Student: Our target is an O-methyltransferase from Nostoc, though the sequence may be only one domain of it. Target sequence: MATYPIVSNPSLVQQAESLATQLEFTQFSLPEVGRLLHVLTSHITQGQIGEIGSGCGVGAAWIVSALQPNSTFITIESDRDRAKVVQQLFADKSNVRALQGDWRDLLTYAPFDLLFADGGKAKLTEPQTLITALKPGGYFISGSNLRIRWL
The starting design is a 76-residue minibinder. Starting sequence: SEEELEELYEKFLKMDLEELKEFFKDAKLGEGVEIEVGEGKETVKISKDVPPETREKAIQIVIAYLLAQLEKKKQQ

A model of the two together, with the target as the first chain:
């Protein structure tokens, strides 16, 4: 039961939430979505995980807290200030890449075992493109319209 | 709640695939929630228009299911 959800929020998640609150970026992933990301990530022992829309790093912190040593995580944020915050938050993680740029830049790292998009806005205008960026058996998760797609 | 999550987890640990499929067919989670499971292929769709407590409950059920599947896999 190593990743059983009755455990308190990981310390990295608490750190990211505190930082987001200090910077008044309070629109971040709901805890239940974060726990889902954590469970799926913990199962990926040698794979690649992507996030579109890093925000202040709360969703990323859920993922990084479960990230296996032989897996990689790439997150991208278009807002310069938020991207810098996320880059600093994960600066000591060699298997994490925090990018500043257009969400399409993330696709150069395809395919993904898990792809998370914080849903809703123009950066999700091509959801079929996101699905084709998945490996067979990969999961796509949209934050505000929760969607999990097949393998 | 954590208690509900643990109860679901223990229940799912004891179910085979056919029982799991029947559970999700019978679950009646409400309009805008679709959950289908099977052999490492999961389809979950939750509309943004469902009540927040429905979304939370649906995700909780999915988490319990995934945790149980992970535990079963470790025991193979």
């Amino acid at each position: 039961m190593a990743t059983y959800p009755i455990v308190s929020n990981p310390s990295l998640v608490q750190q990211a939430e505190s930082l987001a609150t200090q910077l008044e970026f309070t629109q971040f992933s709901l805890p239940e979505v974060g726990r889902l990301l954590h469970v799926l990530t913990s199962h990926i022992t040698q794979g690649q995980i992507g996030e579109i829309g890093s925000g202040c790093g709360v969703g990323a912190a859920w993922i990084v807290s479960a990230l296996q040593p032989n897996s990689t995580f790439i997150t991208i944020e278009s807002d310069r200030d938020r991207a810098k915050v996320v880059q600093q938050l994960f600066a000591d993680k060699s298997n994490v890449r925090a990018l500043q740029g257009d969400w399409r830049d993330l696709l150069t790292y395809a395919p993904f075992d898990l792809l998370f998009a914080d849903g809703g806005k123009a950066k999700l205008t091509e959801p079929q493109t996101l699905i084709t960026a998945l490996k067979p058996g990969g999961y796509f998760i949209s934050g505000s319209n929760l969607r999990i797609r097949w393998l | 709640s954590e208690e509900e999550l643990e109860e679901l987890y223990e229940k799912f640990l004891k179910m085979d695939l056919e029982e799991l499929k029947e559970f999700f067919k019978d679950a009646k989670l409400g309009e805008g929630v679709e959950i289908e499971v099977g052999e490492g292929k999961e389809t979950v769709k939750i509309s943004k228009d469902v009540p927040p407590e429905t979304r939370e409950k649906a995700i909780q059920i999915v988490i319990a299911y995934l945790l149980a599947q992970l535990e079963k896999k470790k025991q193979q």
What does the site look like?

Tutor: It combines target helix residues (Glu32, Arg35, Leu36, Val39, Leu40, His43), a strand edge (Tyr139 and Leu146 to Trp150) and the N-terminal loop, Met1 to Ile6. So it is largely greasy, with a few charges. Everything we discuss, structures and binding changes alike, is a model's prediction, not an observation.

Student: And how does the binder sit on it?

Tutor: Its second strand pairs with the target's strand: the backbones of Val44 and Ile46 hydrogen-bond to Ile148 and Leu146. Helix 3 lays Ile59, Ile63, Leu66, Leu67 and Leu70 along the target helix, while Glu2 and Tyr9 of helix 1 meet Ile6 and Met1. This is our first template.

Student: Take L17E/I59V/L70H. Is the predicted complex more or less stable?

Tutor: Less stable, by prediction, so the template stays. Residue 17, on helix 2, has no lasting target contact either way. On helix 3, Val59 keeps Glu32 but loses Leu146, and His70 has only a faint touch on His43 where Leu70 had a firm one. Smaller or more polar side chains probably cover this greasy surface less well.

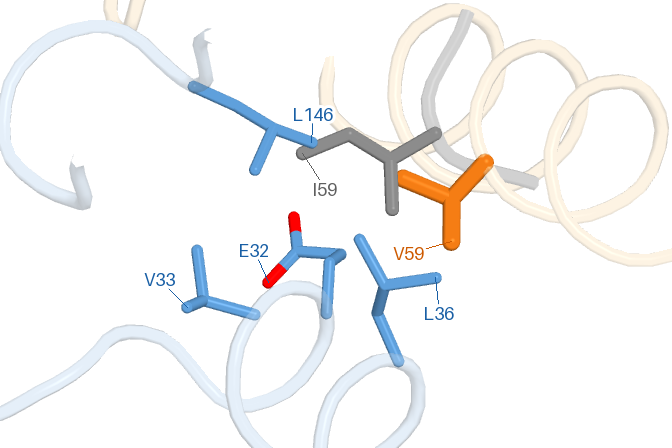
Close-up of I59V, with the old side chain gray, the new one orange, and target residues Glu32, Val33, Leu36 and Leu146 blue. Each close-up shows one of several predicted models, with close polar atoms joined by dashes; the text counts only contacts that most of the models share.

Student: Would V44A/K48D/E53D tighten or loosen the grip?

Tutor: Loosen it, the model expects, and the template stands. The variant's pose is too uncertain to read new contacts. In the template, Val44 lies against Ile148, Lys48 in the next loop meets Asn145, and Glu53 on helix 3 touches nothing steadily. Which substitution does the harm is unclear.

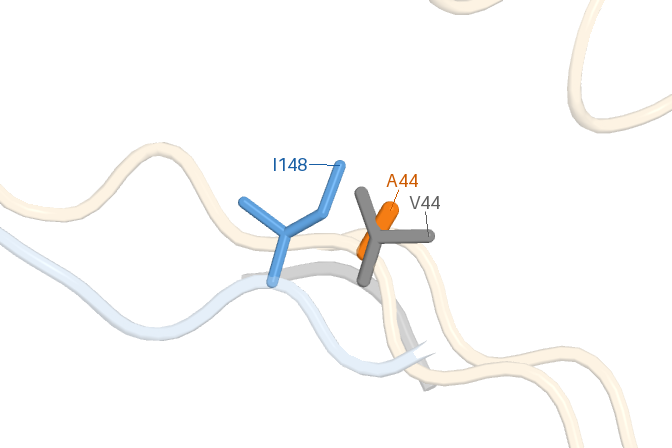
Close-up of V44A, the variant laid onto the earlier design's pose, with target residue Ile148.

Student: Following E6Q/K45E, how does the binder compare with the template?

Tutor: It is predicted to bind comparably, so neither substitution is kept. On helix 1, Gln6 gains Thr3 and a side-chain hydrogen bond to Tyr4's backbone. On strand 2, Glu45 forms a salt bridge with Arg147, as opposite charges can. Tyr9 lets go of Met1, but the contacts don't really explain the tie.

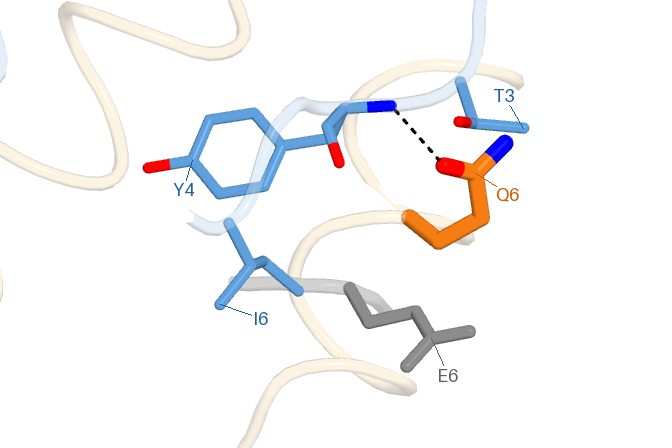
Close-up of E6Q, with target residues Thr3, Tyr4 and Ile6.

Student: True or false: E2Q/K45L/K73Q changes predicted binding very little.

Tutor: False; predicted binding deteriorates badly, and the template stays. Glu2 rests against Ile6 beforehand, Lys45 only grazes Leu146, and Lys73, late in helix 3, has no steady contact. With no dependable pose for the variant, the cause stays open. Losing charge at all three positions may contribute.

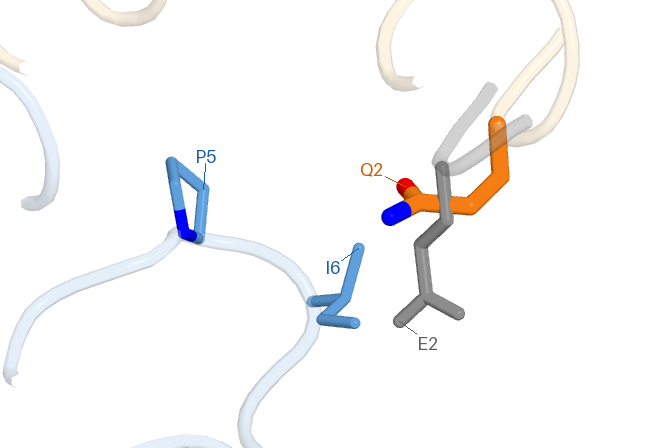
Close-up of E2Q, the variant laid onto the earlier design's pose, with target residues Pro5 and Ile6.

Student: Is V44A/Q60D a stronger or weaker binder?

Tutor: Stronger, by prediction, and both substitutions enter the template. Ala44 keeps its backbone pairing and contact with Ile148, and adds Trp150. On helix 3, Gln60 has no steady partner, whereas Asp60 forms a salt bridge with Arg35; that charge match plausibly helps. The pair can't be separated, though, and V44A also appears in a losing variant.

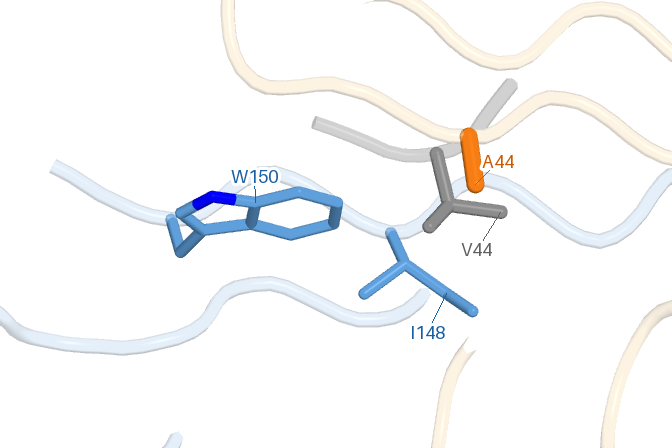
Close-up of V44A, with target residues Ile148 and Trp150.

Student: Is the effect of R55I/I59L on affinity positive, negative or null?

Tutor: Strongly negative, as modelled; the template is unchanged. Both residues are on helix 3. Arg55 holds a salt bridge with Glu32 and lies by Leu30, and Ile59 touches Glu32 and Leu146. Ile55 cannot make a salt bridge, a likely part of the loss, but the variant's contacts can't be read reliably.

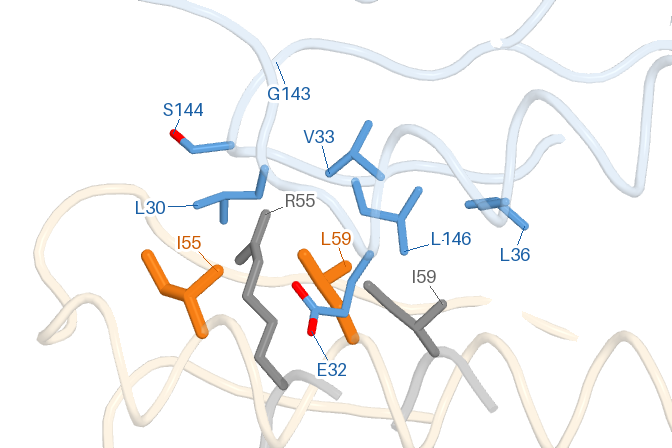
Close-up of R55I and I59L, with target residues Leu30, Glu32, Val33, Leu36, Gly143, Ser144 and Leu146.

Student: With E2W/E10K/V62M, is the complex more or less stable?

Tutor: Less stable, the model predicts, so nothing carries over. Trp2 still meets Ile6, Lys10 loses Glu10's faint touch on Met1, and on helix 3 Met62 gains firmer contact with Ile148. Meanwhile Ala44 loses Trp150. These mixed changes don't clearly account for the drop.

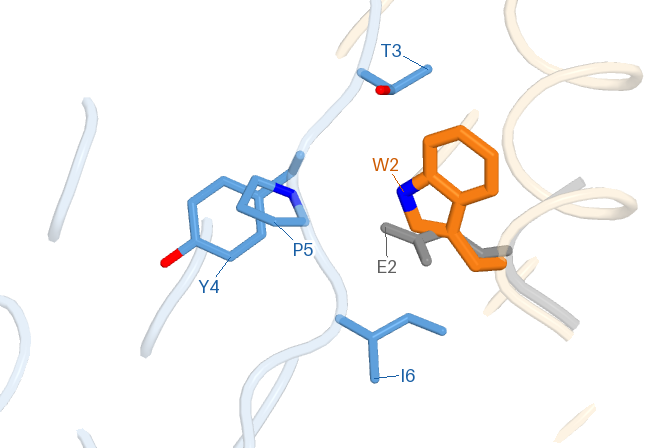
Close-up of E2W, with target residues Thr3, Tyr4, Pro5 and Ile6.

Student: Does E6Q/L70H tighten or loosen the grip?

Tutor: Neither, by prediction, and the template remains. Gln6 again hydrogen-bonds to Tyr4's backbone and now sits against Thr3 and Tyr4, while His70 keeps contact with His43. Against that, Ala44 loses Trp150, and the binder's Glu56 sits near the target's Glu32, where like charges may offset some of the gain.

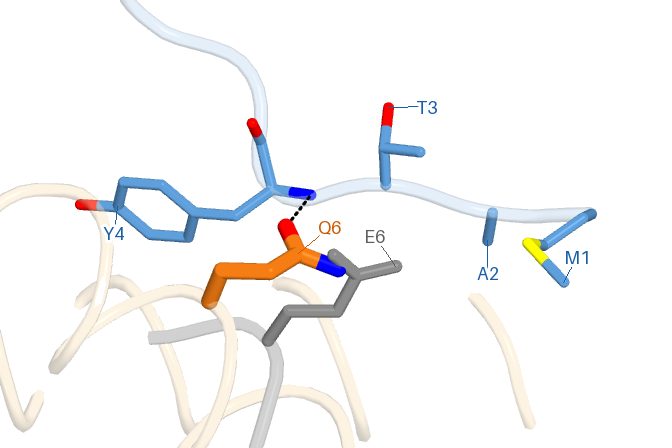
Close-up of E6Q, with target residues Met1, Ala2, Thr3 and Tyr4.

Student: After L13V/E42D/R55W, how does the binder compare?

Tutor: It is predicted to bind far worse than the template, which stays. Leu13, on helix 1, has no steady target contact. Glu42, on strand 2, bonds to Trp150, and Arg55 has its salt bridge with Glu32. Trp55 carries no charge to replace that bridge, a plausible cost, but the variant's pose is unreliable and the three changes are tangled together.

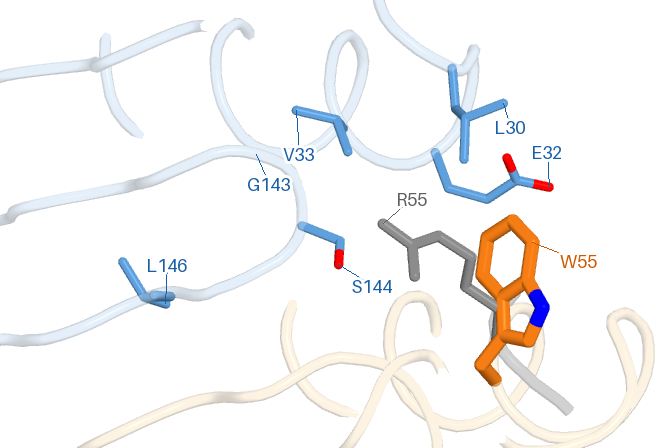
Close-up of R55W, with target residues Leu30, Glu32, Val33, Gly143, Ser144 and Leu146.

Student: True or false: I46Q/E56Q/I59H barely changes predicted binding.

Tutor: False; it deteriorates greatly, and the template holds. Ile46 on strand 2 covers Leu146, Ile59 on helix 3 touches Leu146 and Glu32, and Glu56 pairs with Arg35. The substitutions put polar groups in greasy spots and remove a charge, which probably hurts, though no trustworthy pose shows how.

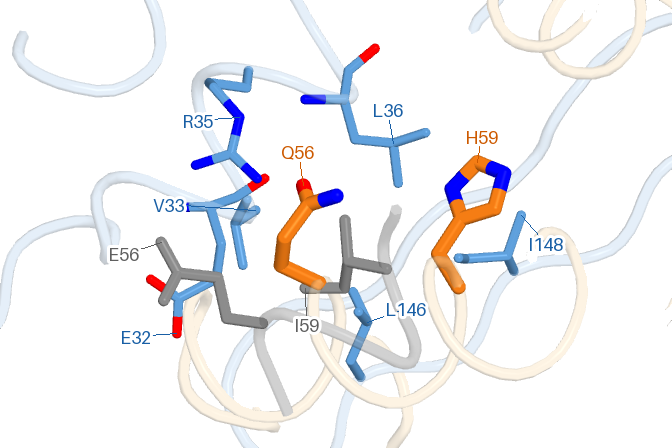
Close-up of E56Q and I59H, the variant laid onto the earlier design's pose, with target residues Glu32, Val33, Arg35, Leu36, Leu146 and Ile148.

Student: Would you call V62Q/L66W stronger or weaker?

Tutor: Much weaker, by prediction; the template stays. Both positions are on helix 3. Val62 lightly touches Ile148 and Trp150, and Leu66 rests on Tyr139 and Trp150. Polar Gln62 and bulky Trp66 may both suit that patch poorly, but the new contacts can't be trusted.

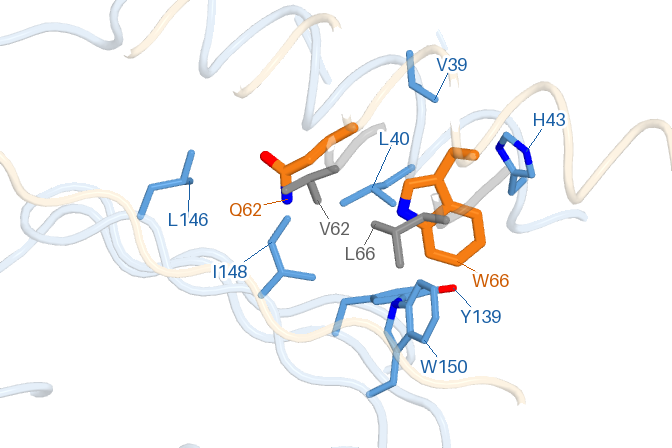
Close-up of V62Q and L66W, with target residues Val39, Leu40, His43, Tyr139, Leu146, Ile148 and Trp150.

Student: Is the effect of Y9T/A44M/L66M positive, negative or null?

Tutor: Strongly negative, the model says, so none is kept. Thr9 keeps Met1 but loses Ala2. Met44 still touches Ile148 but loses its backbone hydrogen bond and Trp150; its extra bulk may be unwelcome there. Met66 trades Trp150 for Leu40 and Ile148, and Glu56's salt bridge with Arg35 disappears.

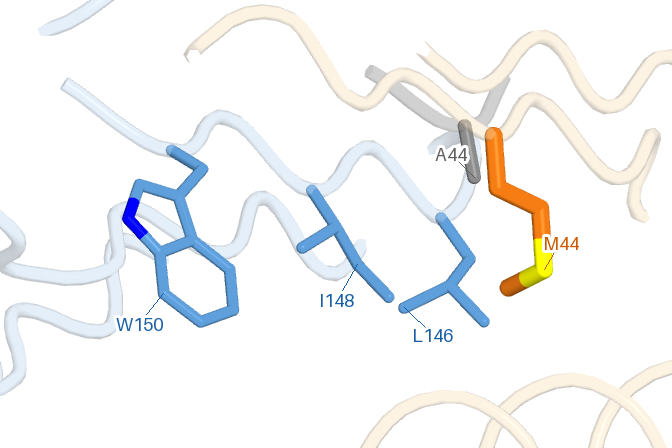
Close-up of A44M, with target residues Leu146, Ile148 and Trp150.

Student: Is the complex with E6D/L67N more or less stable?

Tutor: Less stable, by prediction; the template is unchanged. Asp6 now touches Ala2. On helix 3, Leu67 rests on Val39 and His43, whereas Asn67 hydrogen-bonds to His43 but gives up Val39. The shorter, polar side chain probably sacrifices too much greasy contact, though E6D may share the blame.

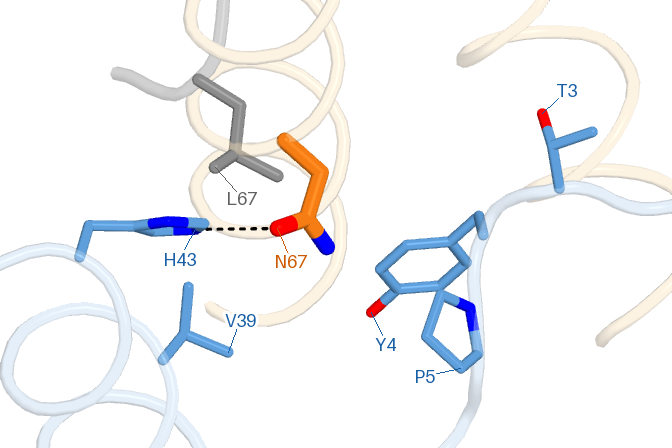
Close-up of L67N, with target residues Thr3, Tyr4, Pro5, Val39 and His43.

Student: Do I59V/Y65F/L70K, all on helix 3, tighten or loosen the grip?

Tutor: Tighten it, the model predicts, and all three join the template. Val59 keeps Glu32 but drops Leu146, and Phe65 stays against Trp150, still aromatic. Lys70 swaps Leu70's contact with His43 for a side-chain hydrogen bond to His43's backbone, which may help. The three aren't tested apart.

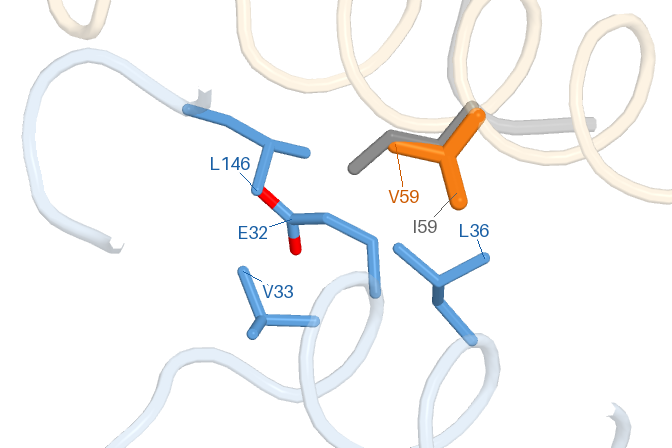
Close-up of I59V, with target residues Glu32, Val33, Leu36 and Leu146.

Student: Following R55K/K70Y, how does the binder compare?

Tutor: It is predicted to bind far worse, so Arg55 and Lys70 stay. Lys55 is still positive, yet loses the salt bridge and merely brushes Glu32. Tyr70 rests on His43 but gives up the hydrogen bond to its backbone. Losing both polar links plausibly matters, in shares we can't assign.

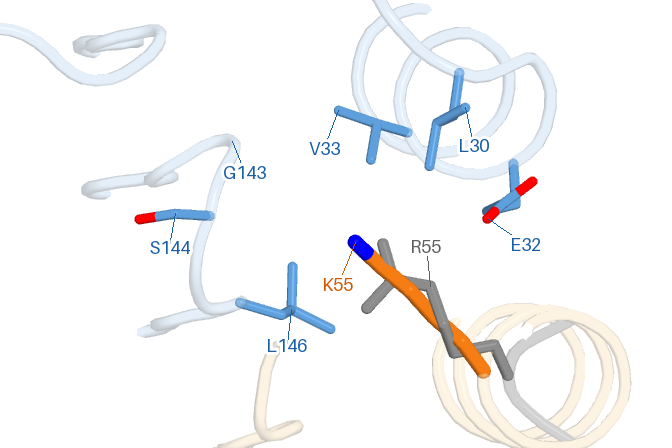
Close-up of R55K, with target residues Leu30, Glu32, Val33, Gly143, Ser144 and Leu146.

Student: True or false: G38R/E42I/K70H changes predicted binding very little.

Tutor: False; it improves, and all three enter the template. On strand 1, Gly38 touches nothing steadily, while Arg38 lies against Trp150. On strand 2, position 42 shifts from Trp150 and Arg149 to Tyr139, through both its side chain and a backbone hydrogen bond. His70 rests on His43 again. Added contact with aromatic residues may help, but credit is shared.

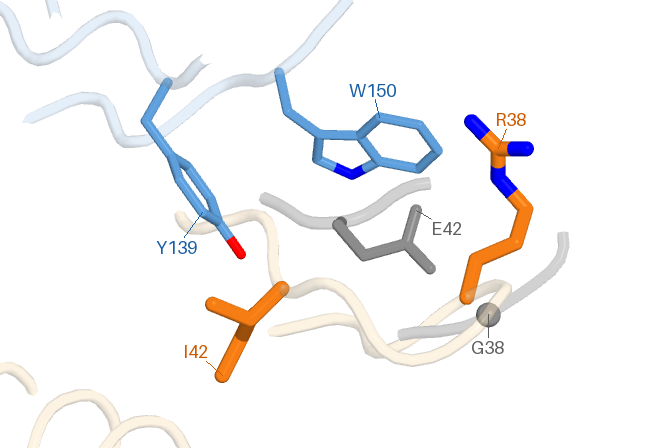
Close-up of G38R and E42I, the old binder laid onto the new pose, with target residues Tyr139 and Trp150.

Student: Now L67Q alone: stronger or weaker?

Tutor: Stronger, by prediction, and it becomes the template. Gln67 keeps Leu67's contacts with Tyr4, Pro5 and Val39 and adds a hydrogen bond to His43. As the only change, it earns the credit itself. Gln is longer than Asn, which may be why it gains the bond without giving up Val39.

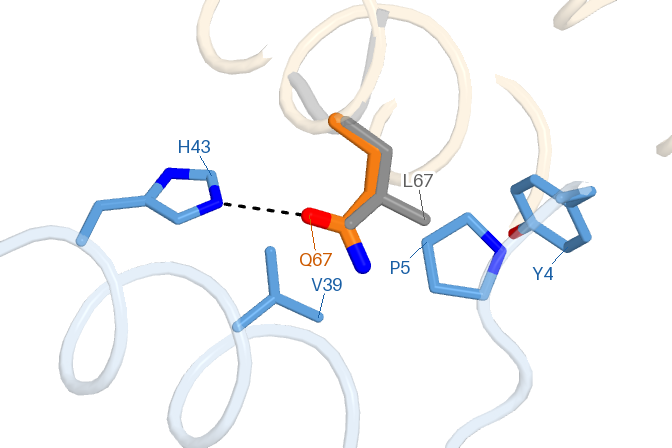
Close-up of L67Q, with target residues Tyr4, Pro5, Val39 and His43.

Student: So which design is best overall?

Tutor: This last one, carrying G38R/E42I/V44A/I59V/Q60D/Y65F/L67Q/L70H, with predicted binding far better than the start. Final sequence: SEEELEELYEKFLKMDLEELKEFFKDAKLGEGVEIEVREGKITAKISKDVPPETREKAVDIVIAFLQAQHEKKKQQ

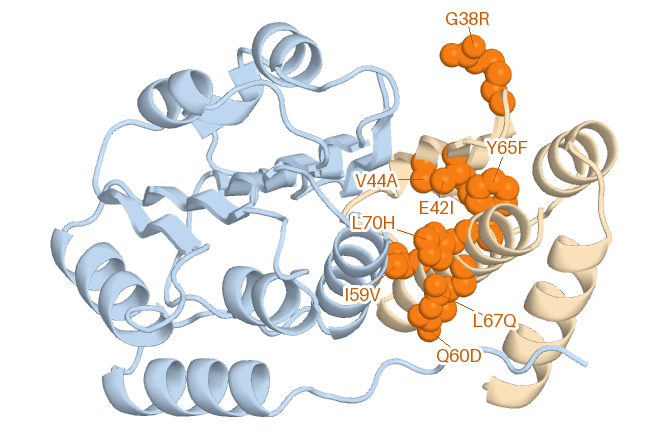
The whole final complex, target pale blue and binder pale orange, with side chains that differ from the start shown as orange spheres.

Student: What does this target want from a binder?

Tutor: The predictions favor a strand paired with Leu146 and Ile148, with greasy Ile46 and small Ala44, though V44A wins only alongside Q60D. On helix 3, they favor Arg55 facing Glu32, and acids at 56 and 60 facing Arg35; every variant that replaces Arg55 does far worse, always with other changes. Keep modest greasy residues at 59, 62 and 66: Val59 sits in both a losing and a winning set, while Leu or His at 59, Met or Gln at 62, and Trp or Met at 66 appear only in losing ones.

Position 67 gives the clearest lesson: a side chain that reaches His43 while still covering Val39. Position 70 tolerates His or Lys in some settings; Tyr appears only in a losing pair. Near Trp150, Arg38 and Phe65 look suitable. On helix 1, keep Glu2 and Tyr9; Gln6 makes little difference.

Avoid stripping charge from the salt bridges, putting polar groups at 46, or forcing bulk into 44 and 66. Most of these substitutions are tested in groups, so treat all but L67Q as leads rather than settled rules.